The starting design was a 125-residue nanobody set against an AcrR family transcriptional regulator from Micrococcales, or possibly one domain of it.

Target: MSLIKDDGNDADAPEPDAPAPKHRRRGEDLEIALLDAAWEEFKAVGFYDLTIDAVAQRAGTSRAVLYRRWPGKVELVAAAARHVILKGRGPAPEPTGSLREDLIEMMRWANRTDVRTLIDATQHVGIYLAGEGLTFADIRQLFMQGRPVRSFSPIELAVQRGEVDPRNVTARTASLPFDLFRHEVILNAQPLSDETINEIVDDIVLPLLTRKRDDA

Starting nanobody: QVQLQESGGGLVQAGGSLRLSCAASGHTDDISSMGWFRQAPGKEREFVGAIDWLDGETSYADSVKDRFTISRDNAKNTVYLEMNNLKPEDTAVYYCAARVDGFGFDGFSYFKYYWGQGTQVTVSS

Backbone model:
């Protein structure tokens, strides 16, 4: 038995609440370690030679742990690529109430990823996965694990505030800041300067999003 | 493709109430939020309110806060707009919108709105 539950004082005593806990869940720490191992394996041997077993060995775990989270190496490598892009950036900026400021701060935040990592995660992973018959759109969907990202959107908040007519928001205009950011990184192999960020936002993205629609 | 069908518009006296419905059909798996916009002739289409499809959190334009309430029925993929204390300036075509997220790498996501056909709401003095 008994045991029971300890009916003693300690088990039933009201405990003081810990101050605002900053506890990262154990599963999240494991997932980070698995994705780091997958990325290192990818860099070491490439997509074709990468195996789930080798990633598990590098992470000090079993292949069953990996399969529980990712059905195969395509999904694992896509998740690892997304992870390393975001890992170098730290926390995303908070909304400021201004579309211009939000876009600039999001581009500065994106600039924190090391350029070599960004090129590897976007272009080199893309080349290998295209060889598996995936389009770039398929790869982007895998980065999100088949679910939309639920995060702050500068453009949507601007629509809600009335800065942007929602009819100006299309797949093209909504992705444009990221598309131009990626293009600059690939073209120059350097982080974007503040001048380039300001030009993208002030000369291209804001005018397109804030344009007045011709109703008649 | 997502199709949206609004209903419930009409003519109402100032101070009155209306309830709009919008049912979503087609490929609805990627809907992240649904909501309402409105457009008076010659004006921009403006945000009224929205409800997050996962956690149910709502947001409203300042001009309708405390008068309008958005709710949802997830089993029917339907969003509702309850409009109370209507004013003549609420007169507009009301459009249901579904936000469908596209995929991005880092919190920059592209997304697009799918739109209903609109339903007229007219508030007389």
């Amino acid at each position: 038995m008994s045991l029971i539950k300890d009916d003693g004082n300690d088990a039933d005593a009201p405990e003081p609440d810990a101050p605002a806990p900053k506890h990262r869940r154990r599963g999240e720490d494991l997932e980070i370690a698995l994705l780091d191992a997958a990325w290192e394996e990818f860099k070491a041997v490439g997509f074709y030679d990468l195996t789930i077993d080798a990633v598990a060995q590098r992470a000090g775990t079993s292949r069953a742990v990996l399969y529980r989270r990712w059905p195969g190496k395509v999904e694992l490598v896509a998740a690892a690529a997304r992870h390393v892009i975001l890992k170098g950036r730290g926390p995303a900026p908070e909304p400021t109430g201004s579309l211009r400021e939000d876009l600039i701060e999001m581009m500065r935040w994106a600039n924190r990823t090391d350029v070599r990592t960004l090129i590897d995660a976007t272009q080199h992973v893309g080349i290998y996965l295209a060889g598996e018959g995936l389009t770039f759109a398929d790869i982007r969907q895998l980065f999100m694990q088949g679910r939309p990202v639920r995060s702050f959107s500068p453009i949507e908040l601007a629509v809600q505030r009335g800065e942007v007519d929602p009819r100006n928001v299309t797949a093209r205009t909504a992705s444009l800041p990221f598309d131009l950011f990626r293009h600059e990184v690939i073209l120059n192999a350097q982080p974007l300067s503040d001048e380039t960020i300001n030009e993208i936002v002030d000369d291209i993205v804001l005018p397109l999003l804030t344009r007045k629609r011709d109703d008649a | 493709q997502v199709q949206l069908q609004e209903s419930g518009g009409g003519l109402v006296q100032a101070g009155g109430s209306l309830r709009l419905s919008c049912a979503a059909s087609g490929h609805t798996d990627d809907i992240s939020s649904m909501g309402w916009f409105r457009q008076a002739p010659g004006k921009e289409r403006e945000f009224v309110g929205a409800i997050d499809w996962l956690d149910g959190e709502t947001s409203y334009a300042d001009s309708v806060k405390d008068r309008f309430t958005i709710s949802r029925d997830n089993a029917k993929n339907t969003v509702y707009l309850e409009m109370n204390n209507l004013k003549p300036e609420d007169t507009a075509v009301y459009y249901c919108a579904a936000r469908v997220d596209g995929f991005g790498f880092d919190g920059f996501s592209y997304f697009k709105y799918y739109w209903g056909q609109g339903t007229q709401v007219t508030v007389s003095s």

Residues are numbered sequentially along each chain, not by an antibody scheme. All structures and outcomes were computed by prediction, and none was measured.

CDR3 supplied most of the interface, laying Phe105, Phe108, Tyr110 and Phe111 against a largely helical surface. Framework residues Phe37, Arg45 and Trp115 gathered around target Pro166, while Asp52 in CDR2 formed a salt bridge with target Arg150. Each mutant was compared with the baseline, the best design up to that point.

## Arg99His/Tyr110Asn

In CDR3, Arg99 formed a salt bridge with target Glu156, and Tyr110 lay against target Arg140, Ala171, Ala174 and Ser175. The mutant was predicted to bind far worse and was discarded. His99 still hydrogen-bonded to Glu156, but Asn110 reached only Ser175. Losing the charge pair, the broad aromatic surface or both may have been responsible.

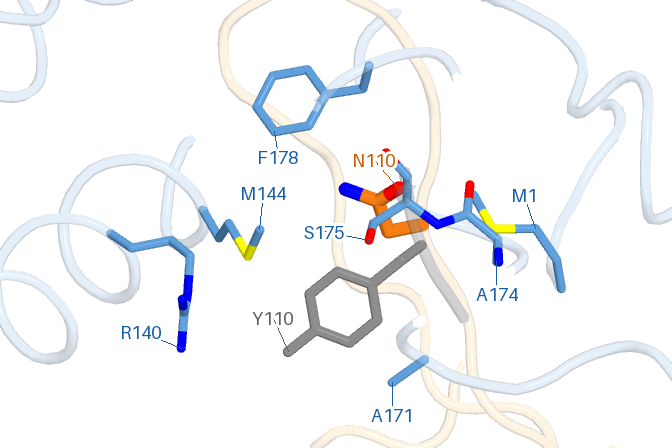
Tyr110Asn near target Arg140, Ala171, Ala174 and Ser175, with the old side chain gray, the new one orange and target residues blue. These views use one predicted model apiece and draw its polar contacts as dashes; the text counts only contacts that most of the models share.

## Trp53Val

Trp53 in CDR2 had no stable contact with the target. The predicted grip neither tightened nor loosened, and the baseline stood. Valine also made no contact, suggesting that the large ring was dispensable.

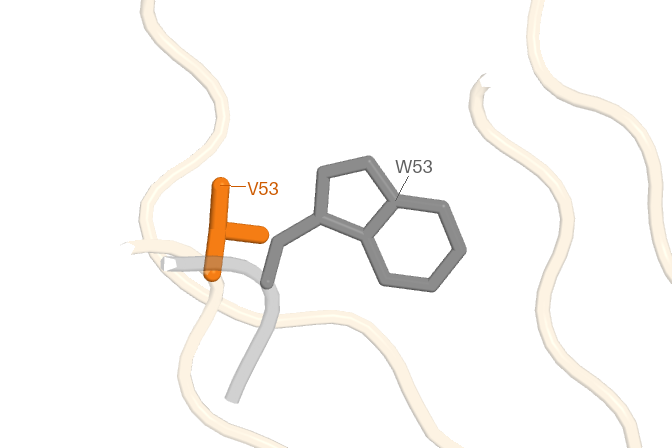
Trp53Val, with no target residue close enough to be drawn.

## Ser32Asp/Asp101Trp

Neither Ser32 in CDR1 nor Asp101 in CDR3 engaged the target consistently. Predicted binding went down, and the pair was dropped. Trp101 rested on Pro148 in a target loop, which Asp32 grazed. These added contacts did not explain the decline.

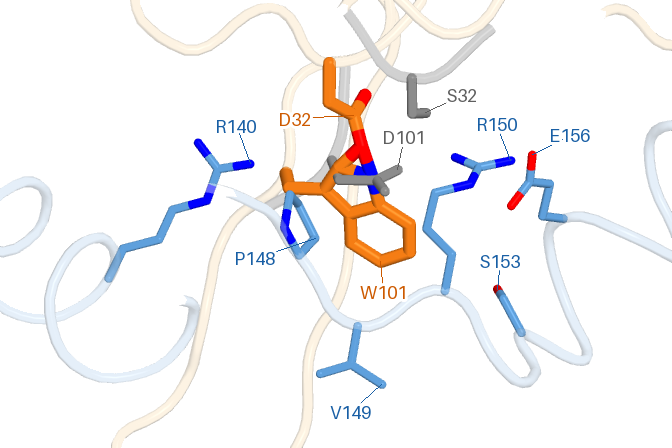
Ser32Asp/Asp101Trp near target Pro148, Val149 and Arg150.

## Leu54Phe

Leu54 in CDR2 only brushed target Arg150. The replacement was neutral for predicted binding and was not kept. Phe54 settled on target Pro148 and binder Phe108 gained target Phe181, apparently to little benefit.

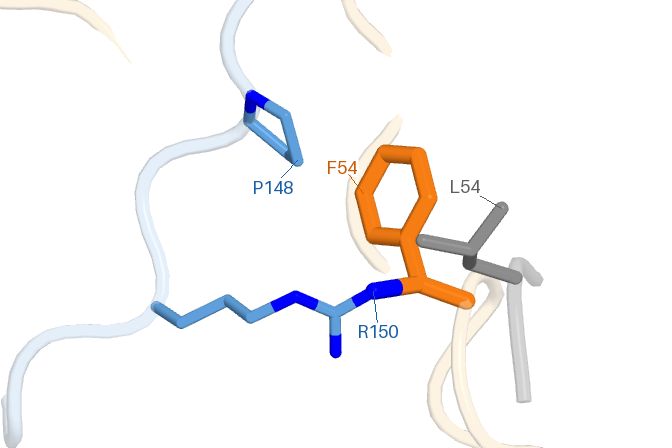
Leu54Phe beside target Pro148 and Arg150.

## Asp101Thr/Phe105Leu

Asp101 lacked a steady partner, whereas Phe105 sat among target Thr122, Phe136, Arg140 and Phe143. The pair seemed to hurt binding severely in the model and was rejected. Thr101 remained unengaged, Leu105 retained only Phe143, and binder Tyr110 lost target Ala174. Leucine may have been too short to span this site, although an effect of Thr101 could not be excluded.

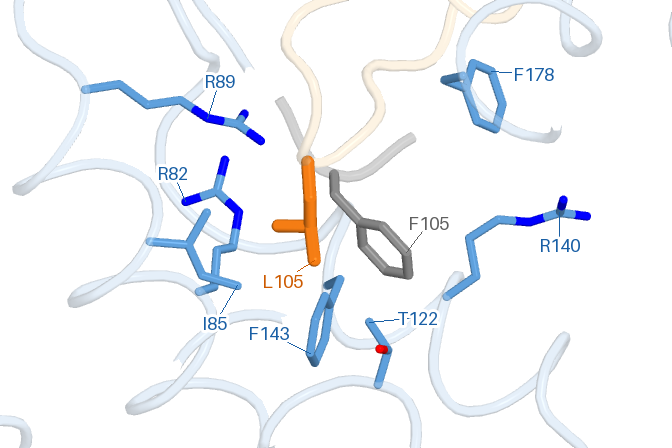
Phe105Leu among target Thr122, Arg140 and Phe143.

## Trp53Val/Gly104Thr

Neither Trp53 nor the CDR3 residue Gly104 made lasting target contact. This mutant was predicted to bind better and became the baseline. Val53 stayed clear, Thr104 lightly touched target Phe143, Asp179 and Arg182, and binder Asp106 now lay against Arg182. Since Trp53Val alone had been neutral, threonine was the likelier cause, perhaps because it restrained a loop that glycine left flexible.

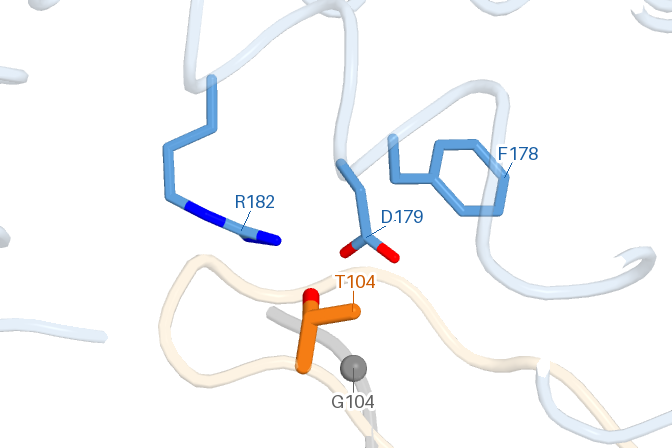
Gly104Thr near target Phe178, Asp179 and Arg182.

## Asp106Glu/Tyr113Trp

In CDR3, Asp106 made a salt bridge with target Arg182 and a backbone hydrogen bond to target Arg89, while Tyr113 covered target Pro166 and Val169. The predicted grip loosened sharply, and the baseline was retained. The mutant could not be placed reliably, so no new contacts could be read. Both replacements preserved chemical character but added size, which one or both sites may not have tolerated.

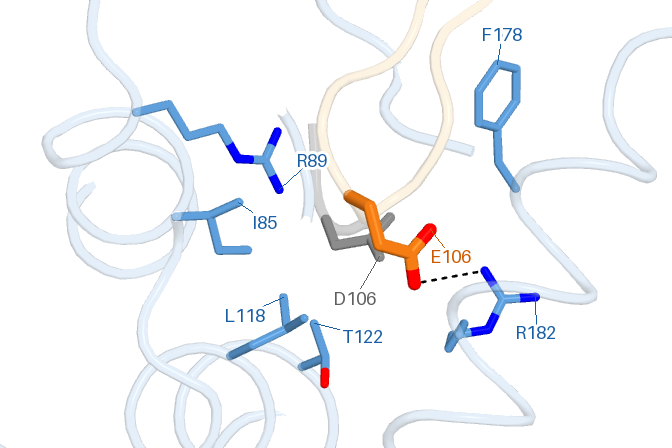
Asp106Glu with target Arg89, Phe178 and Arg182.

## Gly102Tyr

Gly102 in CDR3 had no regular partner on the target. Predicted binding rose, and the replacement was carried forward. Tyr102 lay against target Arg140 and Met144. Nearby, binder Thr104 and Gly107 gained backbone hydrogen bonds to target Arg82 and Arg89, respectively, and Phe105 reached target Ala121, although Tyr110 lost Ala171. The ring probably covered unused surface and helped seat the loop.

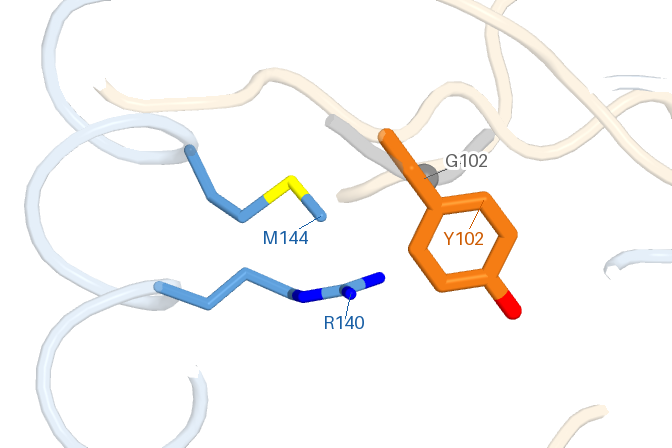
Gly102Tyr beside target Arg140 and Met144.

## Asp30Ser/Lys112Glu

Asp30 in CDR1 skimmed target Met144, and Lys112 in CDR3 skimmed target Ala171. The pair was a gain for predicted binding and entered the baseline. Glu112 rested on target Thr170 and Ala171, while Ser30 only grazed target Gln141 and Pro148. Binder Ser32 gained target Arg150, and Arg99 and Phe105 hydrogen-bonded to the target backbone at Ser151 and Arg82, respectively, though Phe103 lost target Phe143. Reversing the lysine's charge may have suited this arginine-rich face, but neither replacement was tested alone.

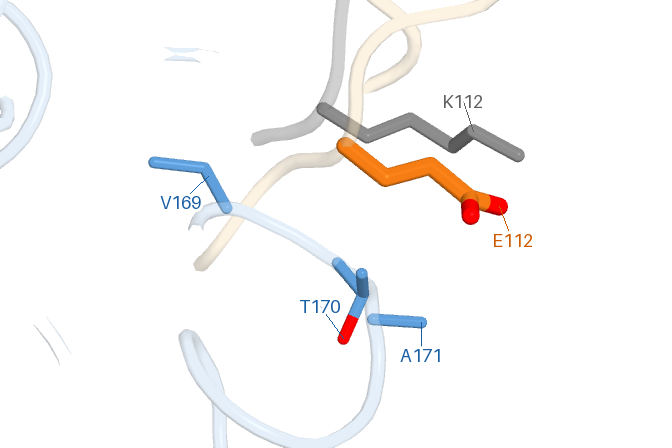
Lys112Glu near target Val169, Thr170 and Ala171.

## Phe103Tyr/Phe105Met

Phe103 lay on target Arg82 and shared a backbone hydrogen bond with target Arg140. Phe105 contacted target Ile85, Ala121, Thr122 and Phe136 and bonded to the Arg82 backbone. The pair seemed not to matter for predicted binding and was set aside. Tyr103 added target Phe143, Met144 and Arg147, and Met105 spread to target Ala78, Ala81 and Val125, but both backbone bonds disappeared. Wider packing may have offset that loss, with the long, flexible methionine standing in for a ring.

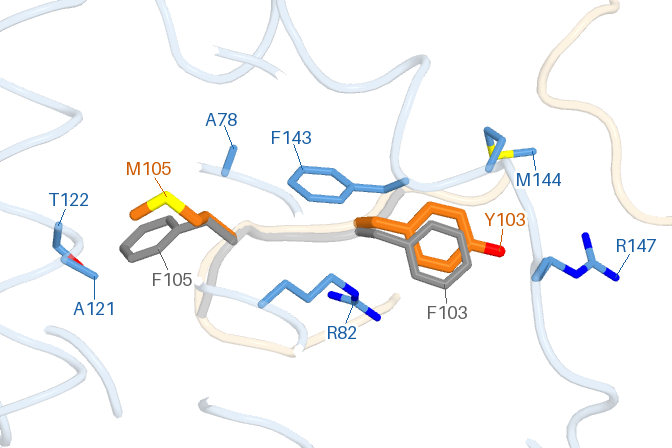
Phe103Tyr/Phe105Met among target Ala78, Arg82, Ala121, Thr122, Phe143, Met144 and Arg147.

## Ser33Val/Asp55Glu

Ser33 in CDR1 lightly touched target Arg150 and Glu156, and Asp55 in CDR2 had no stable contact. The mutant was expected to bind about as well as the baseline, which remained in place. Val33 brushed Glu156 and Glu55 brushed target Pro148 and Arg150, consistent with both positions being peripheral.

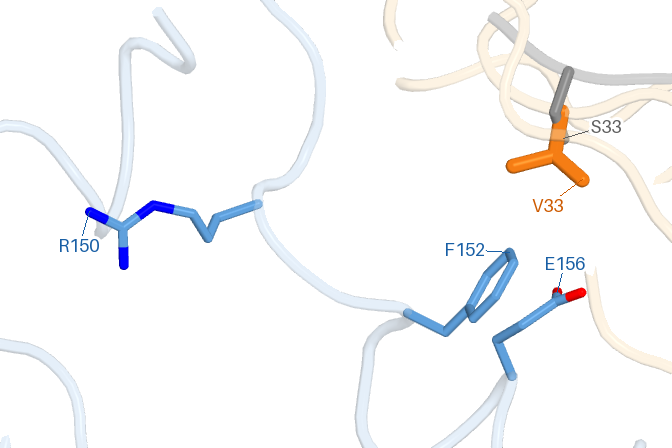
Ser33Val near target Arg150, Phe152 and Glu156.

## Ser32Leu/Phe108Tyr

Ser32 rested on target Arg150, while Phe108 sat among target Arg89, Ala110, Phe178 and Phe181 and made a backbone hydrogen bond to target Arg82. The modelled grip loosened, and the pair was abandoned. Leu32 moved to target Val149, and Tyr108 kept only Phe178. The added hydroxyl may have fitted poorly in a largely nonpolar pocket, although enlarging Ser32 could also have contributed.

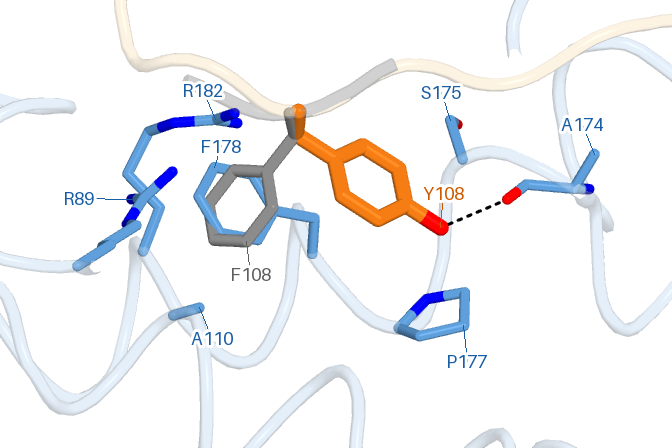
Phe108Tyr among target Arg89, Ala110 and Phe178.

## Phe111Tyr

Phe111 lay against target Ser153, Ile155, Glu156 and Val169. Predicted binding fell, and phenylalanine was kept. Tyr111 hydrogen-bonded to Glu156, as did binder Tyr113, but the Ser153 contact vanished, along with the links from binder Ser32 to target Arg150 and from Arg99 to target Ser151. Accommodating the hydroxyl probably disturbed neighboring contacts worth more than the new bonds.

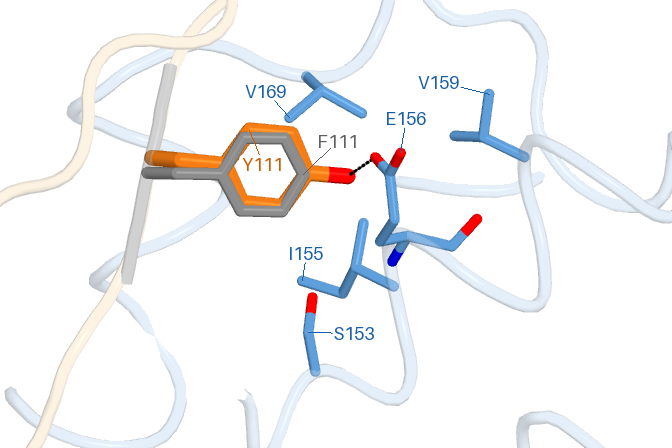
Phe111Tyr among target Ser153, Ile155, Glu156 and Val169.

## Asp106Tyr/Gly107His

Asp106 paired with target Arg182, and both it and Gly107 made backbone hydrogen bonds to target Arg89. The replacements were a large loss for predicted binding and were rejected. The nanobody shifted, placing Tyr106 against target Ile85, Leu86, Arg89, Trp109 and Phe178, and His107 against target Ala92 and Val149. The salt bridge and backbone bonds were gone, and framework Arg45 left target Pro166. This stretch of loop seemingly had little room for bulk.

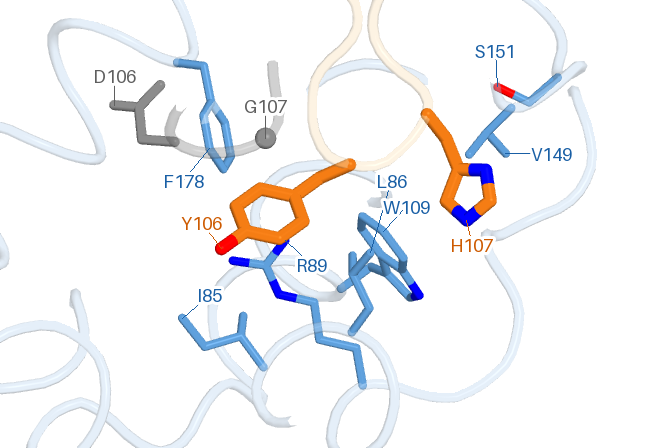
Asp106Tyr/Gly107His, with the old binder laid onto the new pose, near target Ile85, Leu86, Arg89, Trp109, Val149 and Phe178.

## Leu54Ile

Leu54 made only glancing contact with target Arg147 and Pro148. The replacement seemed not to affect predicted binding and was not adopted. Ile54 rested on Pro148, as phenylalanine had, again suggesting that packing there contributed little.

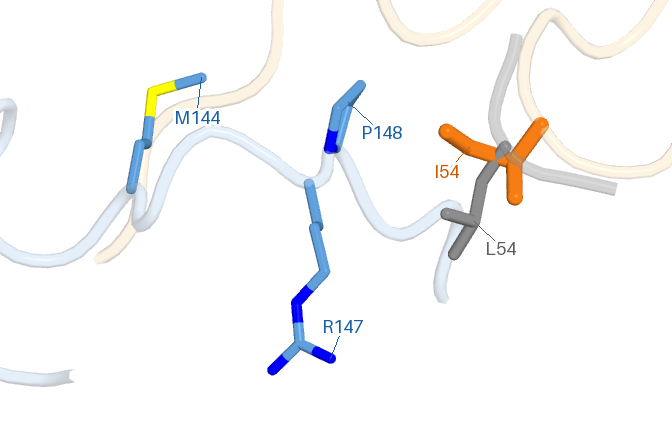
Leu54Ile near target Met144, Arg147 and Pro148.

## The final design and the target's preferences

The best design carried Asp30Ser/Trp53Val/Gly102Tyr/Gly104Thr/Lys112Glu. Its interface was modelled with confidence, and it was predicted to bind far better than the starting nanobody.

Final nanobody: QVQLQESGGGLVQAGGSLRLSCAASGHTDSISSMGWFRQAPGKEREFVGAIDVLDGETSYADSVKDRFTISRDNAKNTVYLEMNNLKPEDTAVYYCAARVDYFTFDGFSYFEYYWGQGTQVTVSS

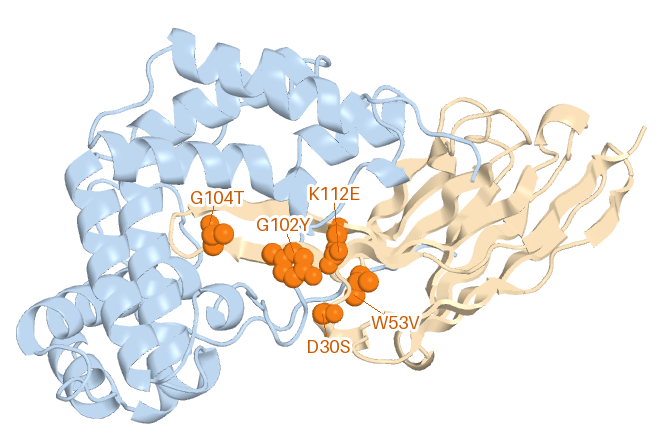
The final complex, with the target pale blue, the binder pale orange and side chains that differ from the start shown as orange spheres.

The predictions favored an interface carried by CDR3 and supported by framework packing around target Pro166. In the binder, they favored phenylalanine at 108 and 111, tyrosine at 110, and a far-reaching nonpolar side chain at 105, either phenylalanine or possibly methionine. Arg99 and Asp106 supplied complementary charges for target Glu156 and Arg182. Gains came where the starting residues had made little contact: tyrosine at 102, threonine at 104, and glutamate at 112 together with serine at 30. The tested replacements at 33 and 53 to 55 mattered little.

The predictions argued against a hydroxyl on Phe111. Less certainly, because these replacements were made in pairs, they disfavored a hydroxyl on Phe108, histidine at 99, smaller residues such as leucine at 105 or asparagine at 110, and added bulk at 32, 101, 106, 107 or 113. Overall, they favored filling unused surface while preserving the salt bridges and the loop's backbone hydrogen bonds to target Arg82 and Arg89.